Client: My target is a HicB family protein from an unclassified Paenibacillus, possibly just one domain: MTAQNNINELQFQVMIEGDAAENDFIAYIPALRLGARGETLAEVRENAKDLLLMELEARIRDGRGIPADNNAKMEMIQISLPVTK

My starting antibody Fv is: VH: EVQLQESGPSLVKPSQTLSLTCSVTGDSISFGFWSWIRKFPGNKLEYMGYISLDGKARYHPSLKSRISITRDTSKNQHYLQLSSVTTEDTATYYCANGLLSYWGEGTLVTVSA VL: DIVLTQSPATLSVTPGDSVSLSCRASQSVFKNLHWYQQKSHESPRLLIKYISELESGIPSRFSGSGSGTDFTLSINSVETEDFGMYFCQQQFVPPSTFGGGTKLEIK

Here is the predicted structure of the unmutated complex.
């Protein structure tokens, strides 16, 4: 068995958009303002997770804080567009 | 200070498996991402893949059928195996962390009959 | 695979000159573009991450700029220790790829 595990369970918002027909998924991580890409939904999720972990490790090593994820929002914004035909 | 050092044979015959070790000091590999990169003659760099902190590896698609990246956390080492090598695999091999901010010294591996 | 085209292939300068090295991507790499220096018989060293973030310990005469597909590494007042190879790397579209490099050499 390994040494004692110290685990912080953290959650970050990830916006994923994709086109399975084109093998093109992009994940955006608001807390980092960074993105990842993958050919499948599963791959882009893993790439986004890896990016998060790599960046958090680097920030911790540099003595920087873990970025807050509480400023990200997903909203529906209503607009009115004149109908043209 | 994190330091990485590659070790392994400098000469490998075609069709054999190239096996390299990266020894890490100054940090535990259990809590990081660890990568392999190679530099071909003519200064072309290729990112080969990495092993994540949960032990799952990710590979360059062109190498996926013949590459393995593993680790031994009790020895603080991670490893590269590249099977079925050809002369085109002749390169200087580097290990690094996930964000490539720490690099090993590199080791030249020549694939020759 | 994303092709990163670096130009010029070789740049001959006198210490004190200011220079710019170009990296052009075959498609957008978002902000995931990094710069490395490799001197003779040494390992690559990370200079700049995410286009313009200077890595800790790197002199402030180095800077990065650009967006999307066109990126520039700038060195204000080149010093003798700066001669060597410079590579860009994208880490947005798997697989991660590197440019072919620019050699900075003494005139």
């Amino acid at each position: 068995m390994t040494a004692q595990n110290n685990i912080n369970e953290l959650q970050f918002q990830v916006m994923i958009e994709g086109d399975a027909a084109e093998n093109d998924f992009i994940a955006y991580i608001p807390a980092l303002r960074l993105g990842a890409r993958g050919e499948t939904l599963a791959e882009v999720r893993e790439n986004a997770k890896d990016l998060l972990l790599m960046e958090l490790e680097a920030r911790i090593r540099d003595g920087r804080g873990i970025p807050a994820d509480n400023n990200a929002k997903m909203e529906m914004i209503q607009i009115s567009l004149p109908v043209t035909k | 200070e994190v330091q990485l050092q590659e070790s392994g044979p400098s000469l490998v015959k075609p069709s054999q498996t190239l096996s390299l070790t990266c020894s890490v000091t100054g940090d535990s590999i259990s809590f990081g991402f660890w990568s392999w990169i190679r530099k071909f003659p003519g200064n072309k760099l290729e990112y080969m893949g990495y092993i994540s902190l949960d032990g799952k590896a990710r590979y360059h698609p062109s190498l996926k059928s013949r590459i393995s990246i593993t680790r031994d956390t009790s020895k603080n080492q991670h490893y590269l195996q590249l099977s079925s090598v050809t002369t085109e695999d002749t390169a200087t091999y580097y290990c690094a962390n996930g964000l490539l901010s720490y690099w090993g010294e590199g080791t030249l591996v020549t694939v020759s009959a | 695979d994303i092709v990163l085209t670096q130009s010029p292939a070789t740049l001959s300068v006198t210490p004190g000159d200011s220079v710019s090295l170009s990296c052009r991507a075959s498609q957008s790499v978002f902000k995931n573009l990094h710069w490395y220096q490799q001197k003779s018989h040494e390992s690559p060293r990370l200079l700049i991450k995410y286009i313009s973030e200077l890595e800790s310990g790197i002199p402030s005469r180095f800077s990065g700029s650009g967006s999307g597909t066109d990126f520039t590494l700038s060195i204000n007042s080149v010093e003798t220790e700066d001669f060597g190879m410079y590579f860009c790397q994208q880490q947005f579209v798997p697989p991660s790829t590197f440019g072919g490099g620019t050699k900075l050499e003494i005139k």

Where do they meet?

Consultant: VH faces a helical surface running from Glu46 to Arg61, with acidic side chains beside hydrophobic Leu53 and Met54. VL reaches that surface too, but mostly covers the strand residues Ile26, Tyr28 and Leu34 to Arg37. Numbering is sequential along each chain, and residues without a VH or VL label are the target's. All structures here are modeled, so every binding effect is a prediction rather than a measurement.

Client: True or false: with VH Phe33Trp, the antibody no longer binds as well.

Consultant: True, predicted binding falls. In CDR-H1, VH Phe33 rests against Asp50, Leu53 and Met54. The larger tryptophan may not fit, but its placement is too uncertain to say.

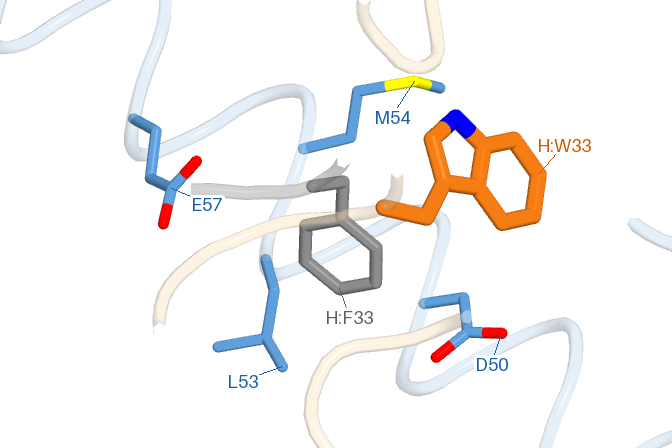
VH Phe33Trp near Asp50, Leu53, Met54 and Glu57, with the old side chain gray, the new one orange and target residues blue. Only one of the repeated predictions is pictured each time, with dashes for its possible hydrogen bonds; the discussion ignores those that don't recur across predictions.

Client: Does it bind better with VL Val93Thr?

Consultant: Yes, better in the prediction, so this variant becomes the parent, the design that edits build on. Both side chains lie against Arg37 from CDR-L3. A hydroxyl may suit that charged neighbor, though no new contact explains the gain.

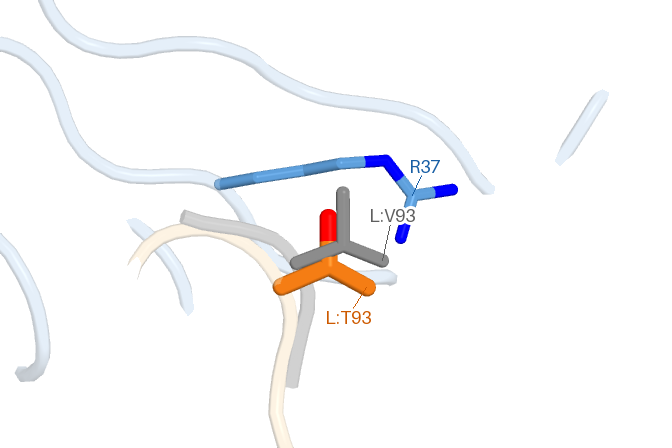
VL Val93Thr beside Arg37.

Client: Tell me whether VL Phe30Ile raises, lowers or preserves binding.

Consultant: It lowers predicted binding. The CDR-L1 ring covers Tyr28, Leu34 and Gly35, whereas isoleucine only grazes Gly35. VL Lys31 picks up Leu34, apparently without making up the difference.

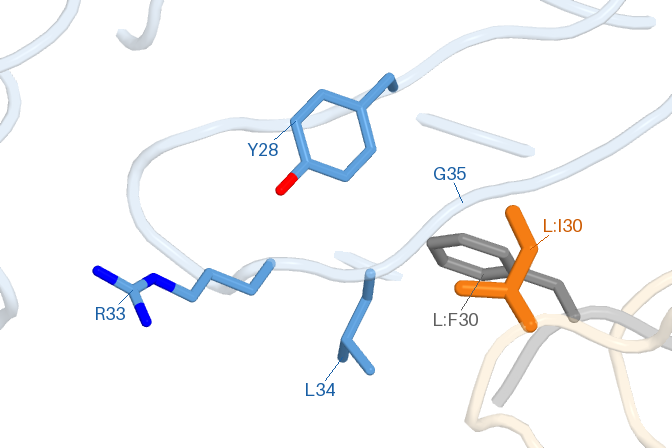
VL Phe30Ile near Tyr28, Arg33, Leu34 and Gly35.

Client: Does VL Asn32Gln leave binding unchanged?

Consultant: No, modeled binding goes up, and the parent takes this edit. The CDR-L1 amide still hydrogen-bonds to the Gly35 backbone, and the extra methylene plausibly provides the reach for a new contact with Leu34. VL Gln27 also gains a hydrogen bond to Arg37.

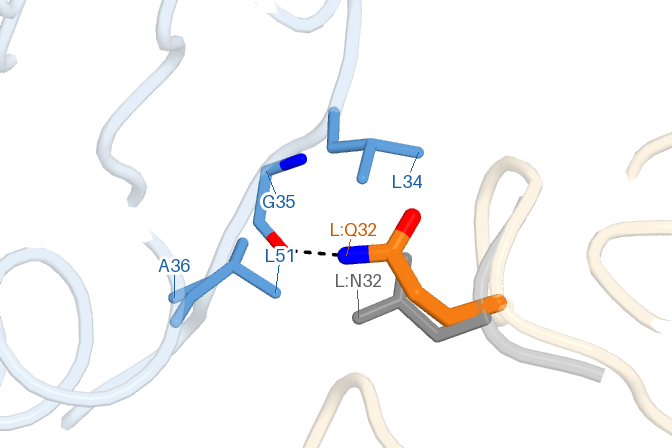
VL Asn32Gln among Leu34, Gly35, Ala36 and Leu51.

Client: Does the VH Asp27Ser variant enhance binding?

Consultant: No, predicted binding is about the same, so the parent stays. The CDR-H1 aspartate forms a salt bridge with Arg61 but sits near like-charged Glu57. Serine hydrogen-bonds to Arg61, and VH Val2 now touches that arginine. Losing both attraction and repulsion may even out.

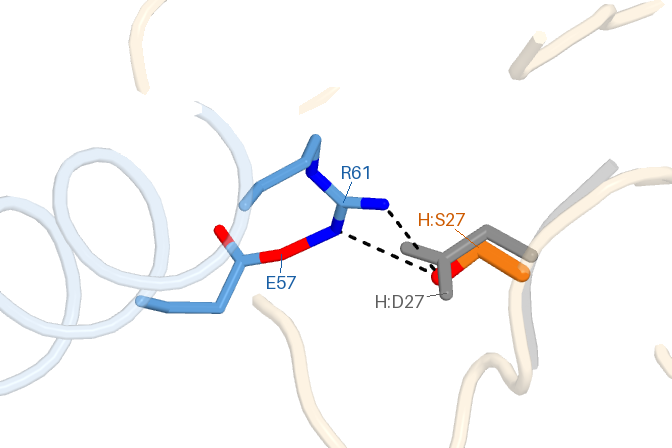
VH Asp27Ser near Glu57 and Arg61.

Client: Is VL Tyr50Phe something I'd regret ordering?

Consultant: Probably; binding is expected to worsen. The CDR-L2 tyrosine touches Leu34 and Glu55 and hydrogen-bonds to the latter. Phenylalanine keeps only Leu34, suggesting that the hydroxyl secures the glutamate.

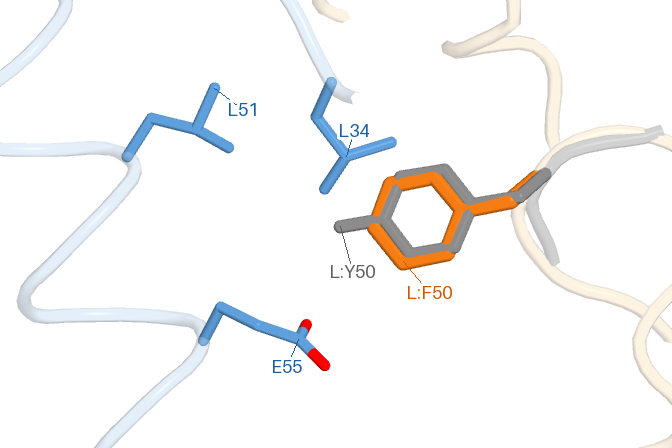
VL Tyr50Phe near Leu34, Leu51 and Glu55.

Client: True or false: VL Phe30Met binds less well than the parent.

Consultant: False; it is predicted to bind about as well, and the parent stands. Flexible methionine gives up Leu34 but retains Tyr28 and Gly35, so an aromatic ring seems optional here.

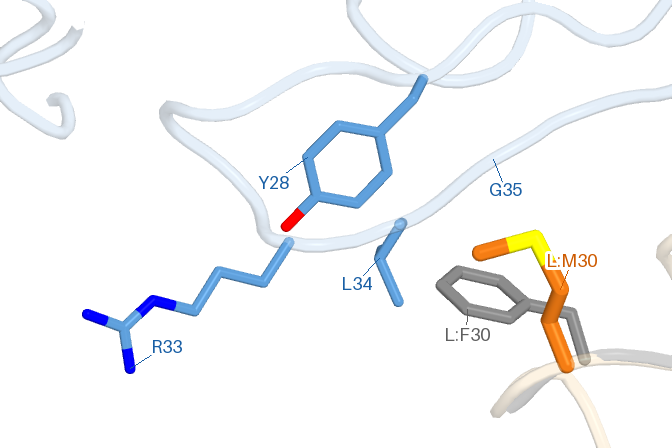
VL Phe30Met near Tyr28, Arg33, Leu34 and Gly35.

Client: Is binding better with VH Ser52Arg + VL Gln91Asn?

Consultant: Yes, predicted binding improves, and both edits join the parent. In CDR-H2, serine has no lasting target contact, while the long, positive arginine lies against Asp50 and forms salt bridges with it and Glu46. VL position 91, in CDR-L3, makes no stable contact either way. Charge pairing is the likely explanation, but this variant cannot separate the edits.

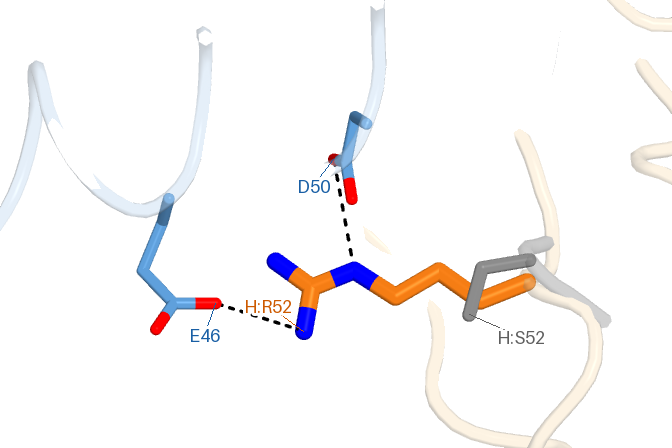
VH Ser52Arg beside Glu46 and Asp50.

Client: Does VH Gly32Phe + VL Thr93Val raise, lower or preserve binding?

Consultant: It lowers binding in the model. The CDR-H1 glycine only brushes Glu57 and Arg61. Phenylalanine contacts Leu53, Leu56, Glu57 and Ile60, with a backbone hydrogen bond to Glu57, while VL position 93 stays against Arg37.

Other contacts shift. VH Phe31 gains Arg61, VH Lys56 pairs with Glu46 and VH Asn97 bonds to Glu57. However, VH Asp27 loses its Arg61 salt bridge, VH Tyr50 leaves Met54, and VH Arg52 fits less closely against Asp50. The ring may disturb its neighbors, but the return to valine also undoes an earlier gain, so neither edit takes sole blame.

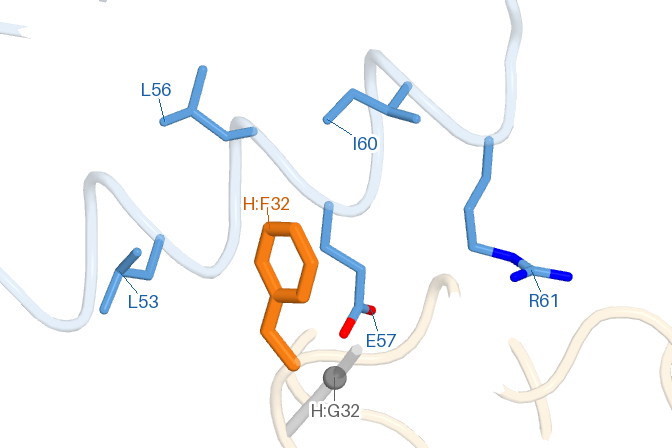
VH Gly32Phe near Leu53, Leu56, Glu57, Ile60 and Arg61.

Client: Is binding unchanged with VL Lys31Ile?

Consultant: Yes, essentially unchanged in the prediction, so the lysine stays. This CDR-L1 edit trades a hydrogen bond to the Arg33 backbone for hydrophobic contact with Leu34, while VH Leu99 loses Glu55. The exchange looks even.

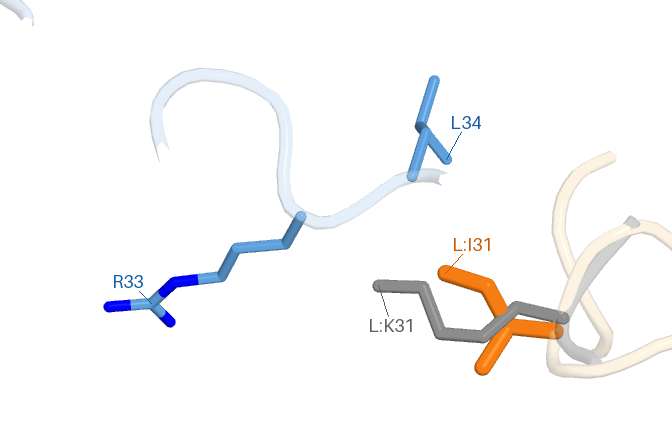
VL Lys31Ile beside Arg33 and Leu34.

Client: Does VH Phe33Met enhance binding?

Consultant: No, it reduces predicted binding. Methionine keeps Asp50 and Met54 but misses Leu53, and VH Leu99 comes off Glu55. A slim chain probably covers this patch less well than a flat ring.

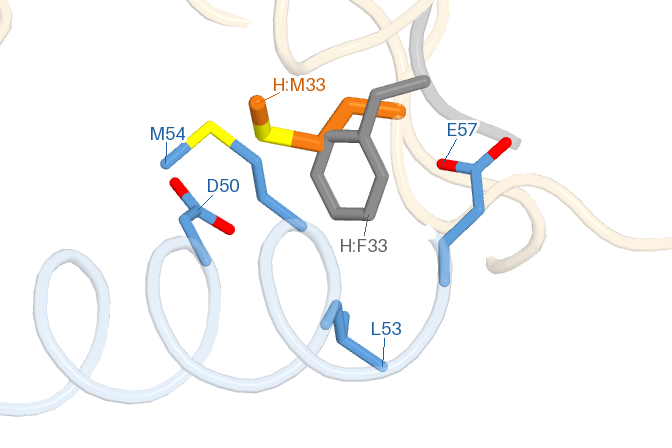
VH Phe33Met near Asp50, Leu53, Met54 and Glu57.

Client: Would I regret ordering VH Arg58Lys + VL Lys31Ile?

Consultant: Not really; expected binding is about the same, and neither edit is kept. In CDR-H2, lysine preserves the hydrogen bond to Asn47 but drops the Asp50 salt bridge, perhaps tolerable with VH Arg52 also serving that acid. The VL isoleucine again swaps Arg33 for Leu34.

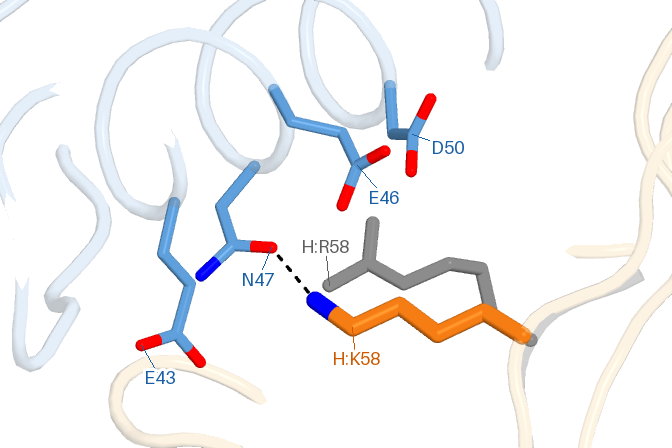
VH Arg58Lys near Glu43, Glu46, Asn47 and Asp50.

Client: True or false: VH Phe33Gln no longer binds as well as the parent.

Consultant: True, modeled binding is weaker. Like methionine, glutamine holds Asp50 and Met54 but loses Leu53, and here VL Phe92 also loses Ile26. With tryptophan faring worse too, the patch seems to prefer phenylalanine's particular size and shape.

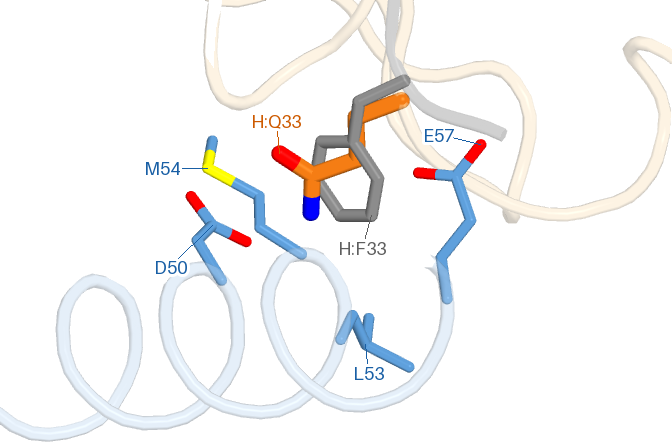
VH Phe33Gln near Asp50, Leu53, Met54 and Glu57.

Client: Does it bind better with VH Leu99Phe?

Consultant: No, worse by prediction. The CDR-H3 leucine nestles against Met54 and Glu55, whereas phenylalanine finds no consistent contact, and VH Arg52 sits less snugly on Asp50. The rigid ring may be too bulky here.

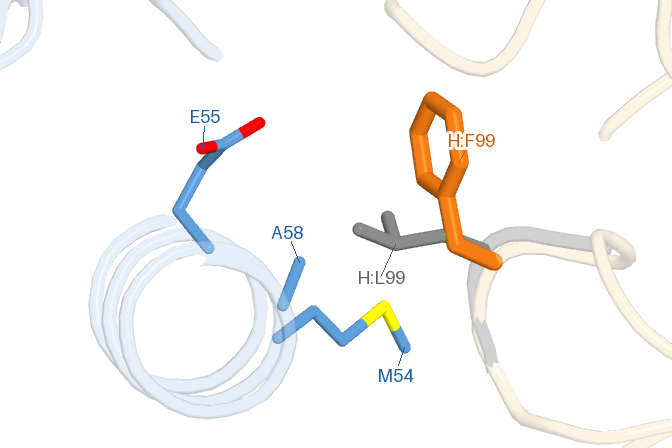
VH Leu99Phe near Met54, Glu55 and Ala58.

Client: Would VL Phe30Ser raise, lower or preserve binding?

Consultant: It roughly preserves predicted binding, leaving the parent in place. Serine loses all the ring's contacts, but VL Thr93 gains a hydrogen bond to Arg37, and VL Lys31 shifts from the Arg33 backbone to Leu34. Neighbors may compensate, though the contacts don't fully explain why serine is tolerated and isoleucine isn't.

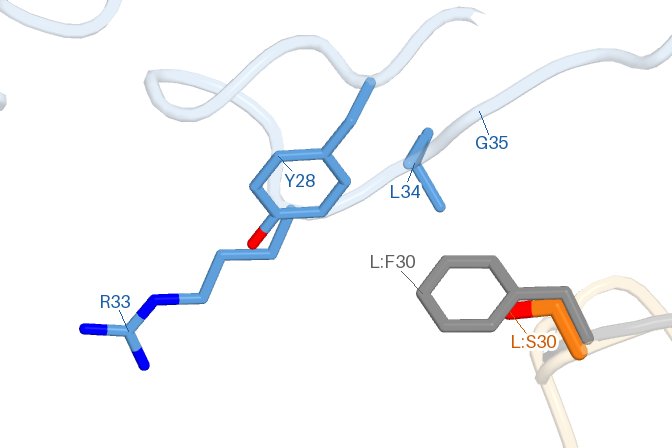
VL Phe30Ser near Tyr28, Arg33, Leu34 and Gly35.

Client: Does VL Gln32Asn leave binding unchanged?

Consultant: No, computed binding goes down. The Gly35 hydrogen bond survives, but the Leu34 contact disappears. This mirrors the forward edit and supports the idea that glutamine's length matters.

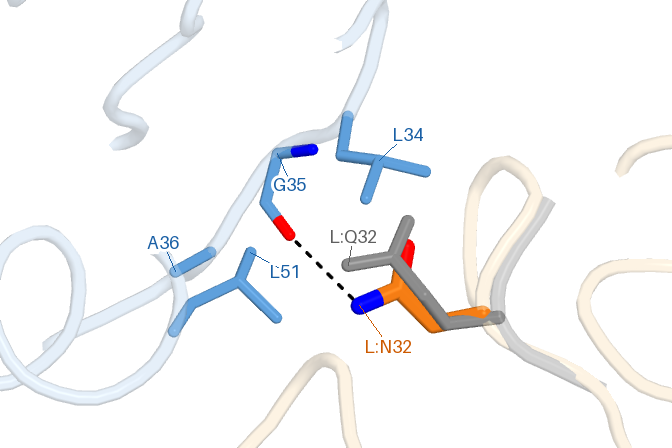
VL Gln32Asn among Leu34, Gly35, Ala36 and Leu51.

Client: Does the VH Arg52His + VL Phe30Asp variant enhance binding?

Consultant: No, it is predicted to reduce binding. Histidine, shorter and mostly neutral, loses both salt bridges and only skims Leu53, while VH Leu53 loses its contact with the target's Leu53. Aspartate holds none of the ring's contacts. New hydrogen bonds to Arg37, from the VL Ser28 backbone and VL Thr93, apparently fall short. Since serine at VL position 30 is tolerated, I suspect the lost arginine, but aspartate's charge could also hurt.

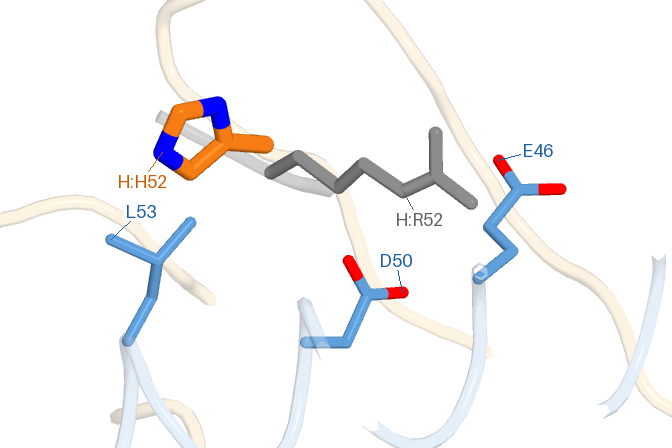
VH Arg52His near Glu46, Asp50 and Leu53.

Client: Which design comes out best overall?

Consultant: The one with VH Ser52Arg + VL Asn32Gln + VL Gln91Asn + VL Val93Thr. It is predicted to bind far better than the start, with moderate confidence in the modeled interface. Its sequence is: VH: EVQLQESGPSLVKPSQTLSLTCSVTGDSISFGFWSWIRKFPGNKLEYMGYIRLDGKARYHPSLKSRISITRDTSKNQHYLQLSSVTTEDTATYYCANGLLSYWGEGTLVTVSA VL: DIVLTQSPATLSVTPGDSVSLSCRASQSVFKQLHWYQQKSHESPRLLIKYISELESGIPSRFSGSGSGTDFTLSINSVETEDFGMYFCQQNFTPPSTFGGGTKLEIK

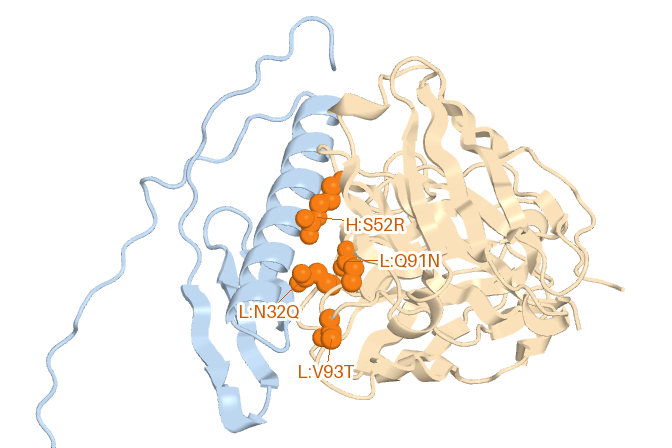
The whole final complex, with the target pale blue, the antibody pale orange and side chains that differ from the start as orange spheres.

Client: So what does this target want from a binder?

Consultant: On the helical face, the predictions favor a long, positive side chain by Glu46 and Asp50, as in VH Arg52, although that edit is never seen alone. They favor VH Phe33 over Leu53 and Met54, VH Leu99 against Met54 and Glu55, and the VL Tyr50 hydroxyl bonded to Glu55.

Along the strand, they favor VL Gln32, which reaches both Leu34 and the Gly35 backbone, and threonine over valine at VL position 93. VL Phe92 pairs its backbone with Arg37, but no variant tests it. VH positions 27 and 58 and VL positions 30 and 31 allow some latitude.

They argue against tryptophan, methionine or glutamine at VH position 33, phenylalanine at VH position 99 or VL position 50, isoleucine at VL position 30, and shortening VL Gln32. Added bulk deserves caution wherever it costs neighboring residues their contacts.